# Mutating a minibinder against an archaeal RelE/ParE toxin

The binder covered a surface where the target's strands met its helices, a stretch of aromatic and aliphatic side chains bordered by charged ones. The target was an archaeal RelE/ParE family toxin from a type II toxin-antitoxin system, and the binder was a helical protein of 66 residues.

Target sequence: MRYKVFLDRKALKNLEDIESDISDSIMNRIIKLKDGFLPDLDIKKLKGYSNHYRLRIGKYRVLFQLQKDHVIIIYAILPRKKAYK

Starting binder: SKKIKKRLDKLFKQQLFDKYNDLKDKSKKKLEKIYKKAIKFLKKHGGDFYEAYKYAEKLIKKLAKQ

Predicted complex (target, then binder):
Amino acid sequence: MRYKVFLDRKALKNLEDIESDISDSIMNRIIKLKDGFLPDLDIKKLKGYSNHYRLRIGKYRVLFQLQKDHVIIIYAILPRKKAYK
Amino acid sequence: SKKIKKRLDKLFKQQLFDKYNDLKDKSKKKLEKIYKKAIKFLKKHGGDFYEAYKYAEKLIKKLAKQ
């Protein structure tokens, strides 16, 4: 595996509040991060931060940070908000 | 939510054991004890998996110095 993947406390609470089938699908995609930034993962680098990314899964975004020593810290799992309603 | 916690616990254990999977059989029993201590640490600190993993690594390093 290329990475170790950890959820912080906030991301864990976000995931626990999501409906079971959706959270299970999100968890499947999170586990794939262990293998790297694979082409089937919709990953984008966040502008304004040197090592922050988001993984898109349906209406949800998994926000994570790349740390040293091949560690991924997931710090938020949030639905997309329509800022231009 | 109990299912997600079980999956996260499995991921945590797998990541720990994969890194230290070349330990001899006697050391694997000690690694199981360290894993159980890390899970208690995780519950005490509100689900911070990375801190629990770092705690487990400190215990493994202490074991290697015996």
């Amino acid at each position: 595996m290329r990475y170790k993947v950890f959820l912080d406390r906030k991301a864990l609470k976000n995931l626990e509040d999501i409906e079971s089938d959706i959270s299970d699908s999100i968890m499947n995609r999170i586990i794939k991060l262990k293998d790297g930034f694979l082409p089937d993962l919709d990953i984008k680098k966040l502008k304004g931060y040197s090592n922050h990314y988001r993984l898109r899964i349906g209406k949800y975004r998994v926000l994570f940070q790349l740390q040293k020593d091949h560690v991924i810290i997931i710090y938020a799992i949030l639905p997309r908000k329509k800022a231009y309603k | 939510s109990k299912k997600i916690k079980k999956r996260l616990d499995k991921l945590f254990k797998q990541q720990l054991f994969d890194k230290y999977n070349d330990l001899k059989d006697k050391s694997k029993k000690k690694l199981e004890k360290i894993y159980k201590k890390a899970i208690k640490f995780l519950k005490k600190h509100g689900g911070d998996f990375y801190e629990a993993y770092k705690y487990a690594e400190k215990l493994i390093k202490k074991l290697a110095k015996q």

At the start, binder helix 1 lay along target L7, L15 and M27, while helix 4 covered target F6 and its neighbours. Below, target residues are labelled as such, and all others belong to the binder.

Each candidate was made from the best design so far, called the working design, and compared with it. All structures and outcomes were computed predictions, not measurements.

## 1. K19H

The K19H candidate was predicted to bind about as well as the working design. Loop residue K19 had sat near the like charge of target K4, which histidine only grazed. Removing that apparent repulsion brought no clear benefit, and K19 stayed.

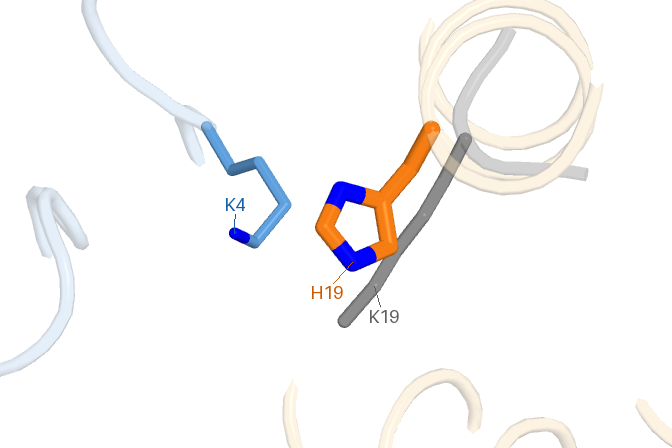
K19H beside target K4, with the old side chain in gray, the new one in orange and target residues in blue. These views use one predicted model apiece and draw its polar contacts as dashes; a bond that most other predictions lack is treated as absent in the text.

## 2. F12N

With F12N in place, predicted binding fell far below that of the working design. F12, on helix 1, had only brushed target F6, yet the candidate could not be placed reliably on the target. The ring may have supported the binder's own packing in a way that a small polar amide could not.

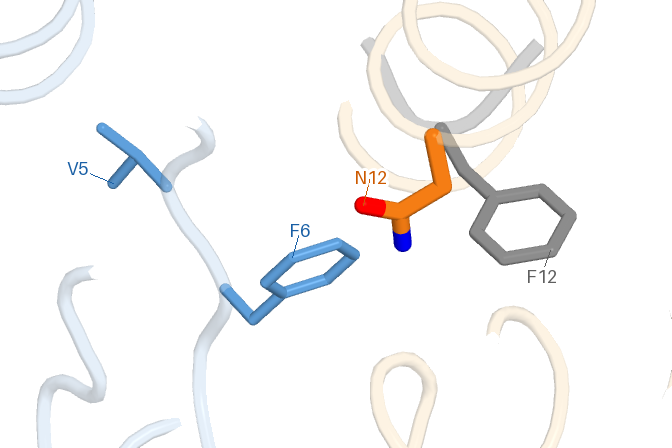
F12N with target V5 and F6.

## 3. Y53M

The binder bearing Y53M was expected to engage the target far less tightly than the working design. Y53, on helix 4, had rested against target K4 and F6, and no dependable complex emerged with methionine. A flexible chain was probably a poor substitute for a flat ring over this strand.

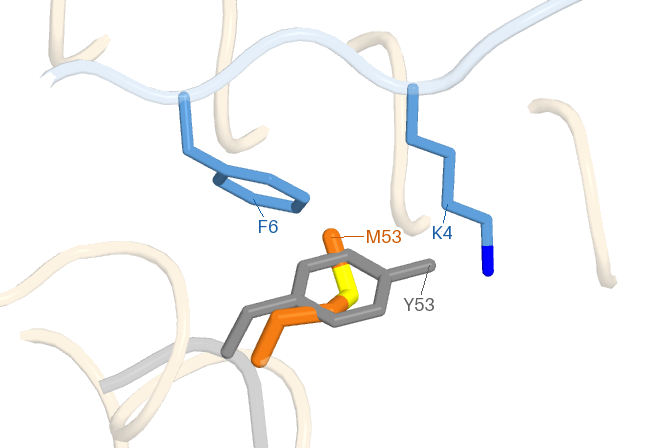
Y53M with target K4 and F6.

## 4. R7V and D18R

Together, R7V and D18R sharply reduced predicted affinity, leaving the binding mode uncertain. On helix 1, R7 had formed a salt bridge with target D24, hydrogen-bonded to its backbone and to target N28, and lain against target M27. D18 had touched target M1. Valine could not supply those polar bonds, but its effect was inseparable from the charge reversal at position 18.

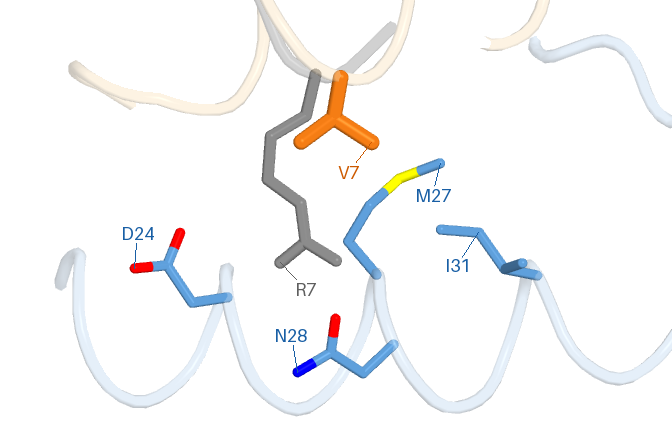
R7V with target D24, M27, N28 and I31.

## 5. S1K and F12R

Against the working design, the candidate with S1K and F12R was modelled as much weaker, with no trustworthy bound arrangement. The terminal S1 had made only glancing contact with target E16, as had F12 with target F6. The result echoed F12N, although S1K may have contributed.

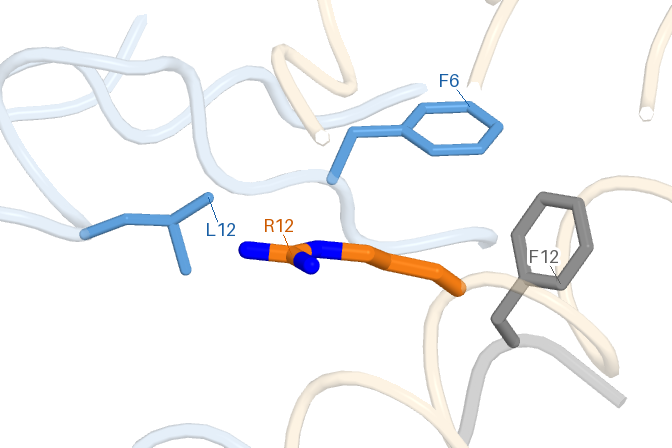
F12R with target F6 and L12.

## 6. Q15W and Y53V

Predicted binding for Q15W with Y53V was judged far worse than the working design's, and the candidate found no convincing placement. Q15, on helix 1, had leaned on target K4 and hydrogen-bonded to the backbone of target V5. Swapping its amide for a bulky indole, removing the Y53 ring from target K4 and F6, or both could have spoiled the fit along this strand.

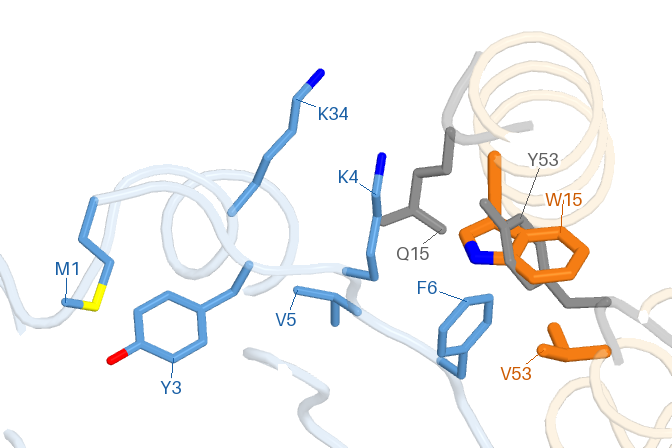
Q15W and Y53V with target M1, Y3, K4, V5, F6 and K34.

## 7. Y50H

With Y50H in place, the binder roughly matched the working design in predicted binding. Y50, on helix 4, had covered target F6, V71 and I73, and the smaller ring still reached target F6 and I73, which apparently sufficed. Elsewhere, Q15 settled against target V5 and F49 left target F6. The mutation was not kept.

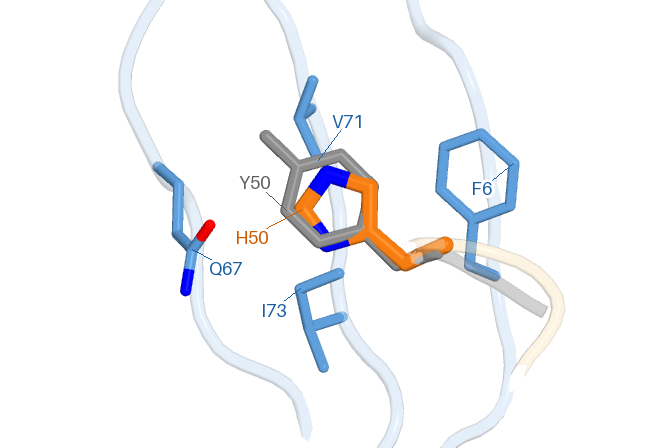
Y50H with target F6, Q67, V71 and I73.

## 8. Y50M

The binder bearing Y50M was predicted to hold the target less tightly than the working design. Like histidine, methionine retained target F6 and I73, and F49 again left target F6. This time Q14 also lost its hydrogen bond to target K34. The similar direct contacts suggested that a ring suited this spot better than a flexible chain.

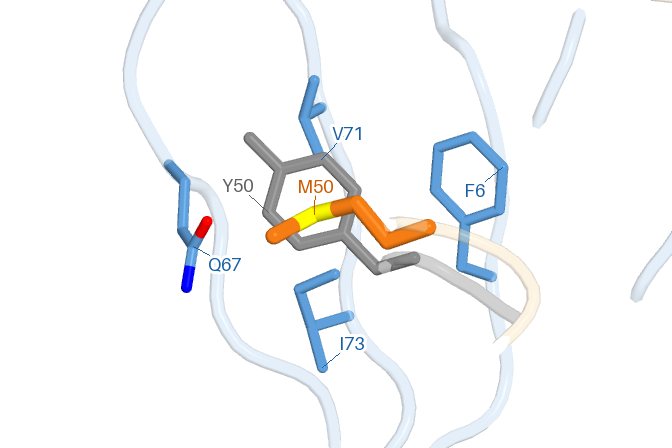
Y50M with target F6, Q67, V71 and I73.

## 9. G47V and Y50H

G47V with Y50H greatly lowered computed affinity. Loop residue G47 had skimmed target L7, D8, R9 and L12, whereas valine skimmed only target R9. H50 kept the tyrosine's partners, but I4 lost target S23 and F49 lost target F6. Since Y50H alone had been neutral, valine was the likelier cause, perhaps because its branched side chain strained the loop.

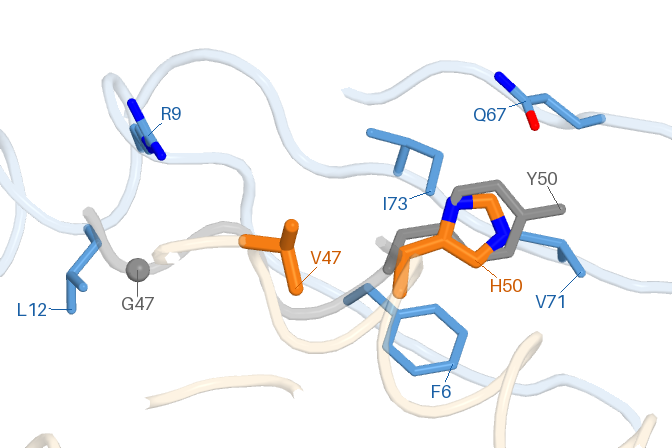
G47V and Y50H with target F6, R9, L12, Q67, V71 and I73.

## 10. D18E

Compared with the working design, the D18E candidate was predicted to bind tighter. Glutamate kept the contact with target M1 and added salt bridges to target K4 and K34, presumably because the extra methylene brought its charge within reach. Q15 also replaced Q14 as the hydrogen-bond partner of target K34. This candidate became the working design.

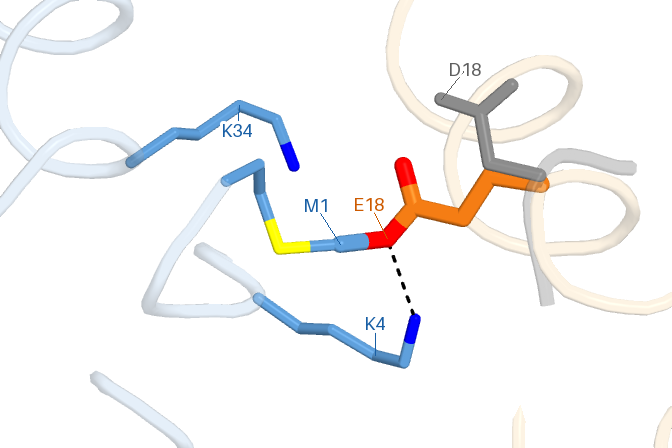
D18E with target M1, K4 and K34.

## 11. L8F

The L8F candidate's modelled binding was far worse than the working design's. L8, on helix 1, had nestled against target L7 and M27. Phenylalanine kept both and reached target L12 and L15, while F49 lost its contact with target L12. The ring may have displaced F49, but the contacts did not explain so large a drop.

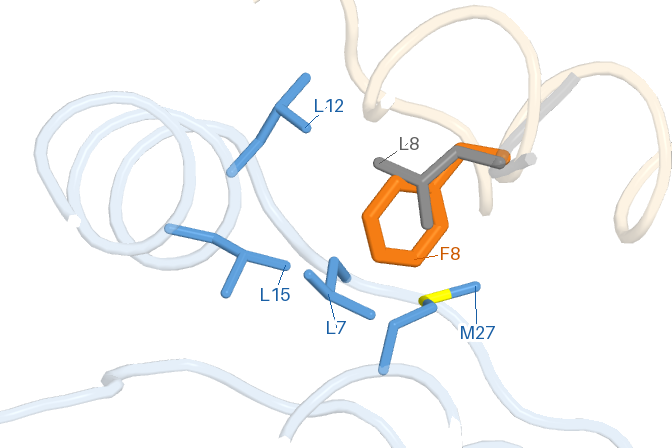
L8F with target L7, L12, L15 and M27.

## 12. E18D and Y53F

With E18D and Y53F in place, the binder was predicted to underperform the working design. Aspartate gave up the salt bridges to target K4 and K34, while F53 still covered target K4 and F6. Q15 also lost target K34, and I4 lost target M27. Undoing the earlier gain at position 18 seemed the likelier cause, though this pair could not establish it.

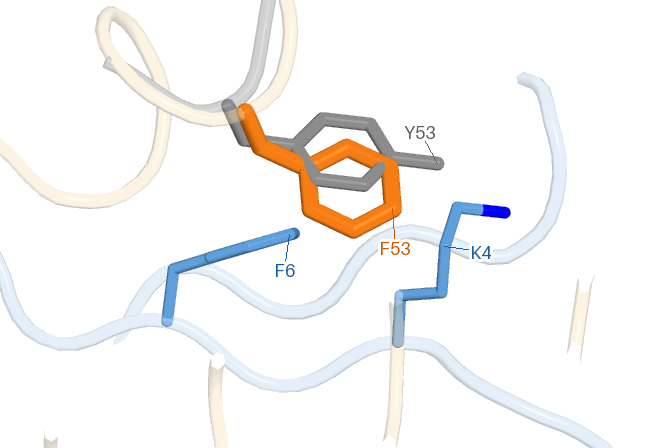
Y53F with target K4 and F6.

## 13. L8W and D48E

The binder bearing L8W and D48E was expected to engage the target more tightly than the working design. W8 kept target L7, left target M27 and reached target F6 and L12, a different footprint from phenylalanine's. In the loop, D48 had rested on target R9. E48 added a hydrogen bond to that residue's backbone and lay against target D8 despite their like charges.

Along helix 1, S1 gained a backbone hydrogen bond with target E16, which I4 now touched too, and K5 traded its salt bridge with that residue for contact with target L12. Neither mutation could be credited alone, and both joined E18 in the working design.

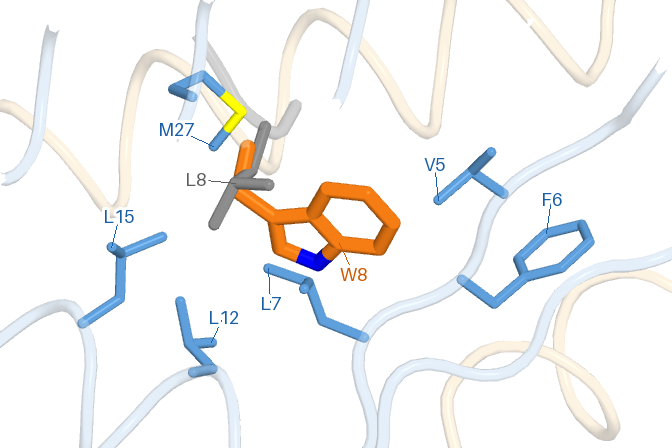
L8W with target V5, F6, L7, L12, L15 and M27.

## 14. G47E

G47E was about neutral for predicted affinity. Glycine's backbone hydrogen bond to target R9 gave way to packing against that residue. L42 also lost its backbone bond to target R9, while E48 left the like-charged target D8. These changes may have offset one another, and G47 was retained.

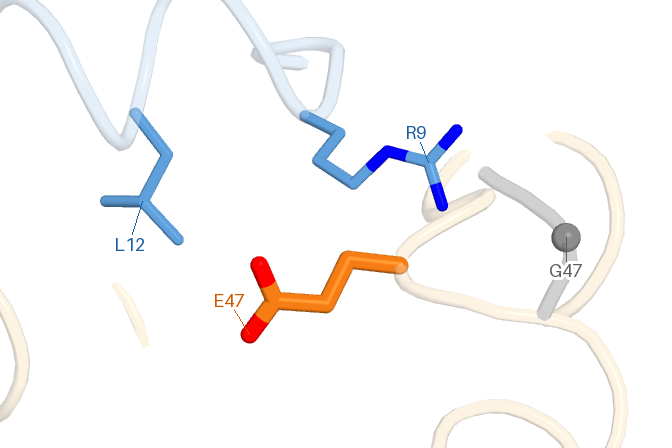
G47E with target R9 and L12, the old binder laid onto the new pose.

## 15. S1L and R7D

Relative to the working design, the candidate with S1L and R7D was computed to bind more weakly. L1 lost the backbone hydrogen bond with target E16 and found no lasting partner. D7 gave up arginine's contacts and put a negative charge beside target D24. That repulsion was a plausible cause, but either mutation could have contributed.

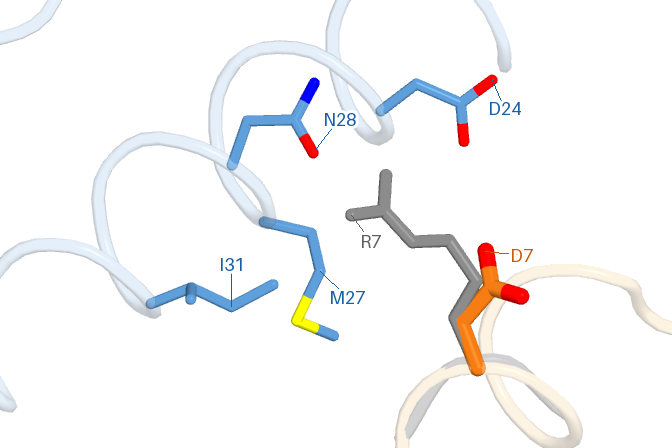
R7D with target D24, M27, N28 and I31.

## 16. R7Y and E18W

Predicted binding for R7Y with E18W was judged far below the working design's. Y7 kept target M27 but lost the polar bonds to target D24 and N28. E18 by now only grazed target K4 and K34, and tryptophan lay on target M1 instead. S1, K5 and W8 also lost their respective contacts with target E16, L12 and F6, suggesting that the pair had shifted helix 1.

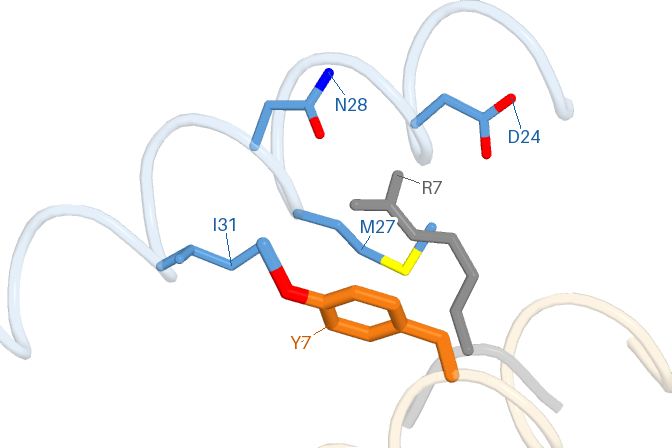
R7Y with target D24, M27, N28 and I31.

## 17. K3R

With K3R in place, modelled binding was about level with the working design's. Near the start of helix 1, arginine turned a faint contact with target D24 into a salt bridge. It may have added little because R7 already paired with that carboxylate, and it was not carried forward.

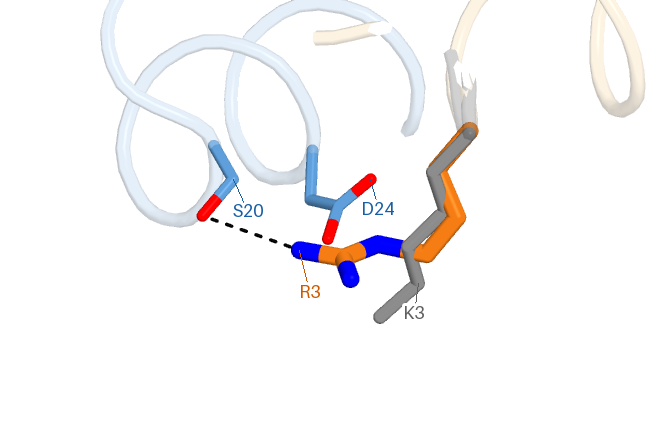
K3R with target S20 and D24.

## 18. Y53F

The binder bearing Y53F was predicted to hold the target about as tightly as the working design. F53 preserved the packing against target K4 and F6, and L42 gained packing against target R9. The hydroxyl thus seemed dispensable, which further implicated E18D in candidate 12. Y53 stayed.

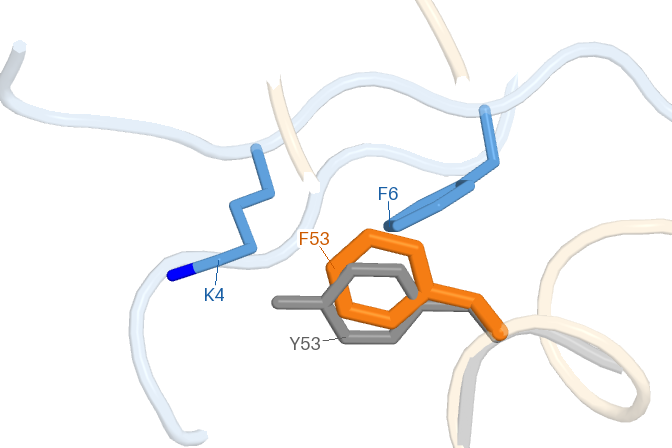
Y53F with target K4 and F6.

## The final design and what the target favored

The best design was candidate 13, carrying L8W, D18E and D48E, and its predicted binding was far better than the starting binder's.

Final binder: SKKIKKRWDKLFKQQLFEKYNDLKDKSKKKLEKIYKKAIKFLKKHGGEFYEAYKYAEKLIKKLAKQ

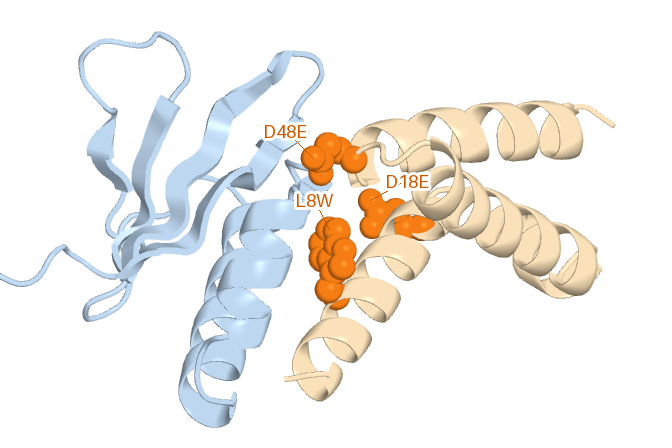
The final complex, with the target in pale blue, the binder in pale orange and side chains that differ from the start as orange spheres.

The predictions favored aromatic side chains around target F6: phenylalanine at binder position 12, tyrosine or histidine at 50, and tyrosine or phenylalanine at 53. At position 8 they favored tryptophan, tested only alongside E48, but not phenylalanine.

Around that core, they favored polar side chains with enough reach: arginine at 7 for target D24 and N28, glutamine at 15 for the backbone of target V5, and glutamate over aspartate at 18, although its salt bridges faded in the final complex. The evidence for positions 7 and 15 came only from paired mutations.

The predictions argued against removing the rings at 12, 50 or 53 and, less directly, against valine at 47 or an acid facing target D24. They also gave no reason to trust extra contacts alone, since neither the wider packing of L8F nor the new salt bridge of K3R improved modelled binding.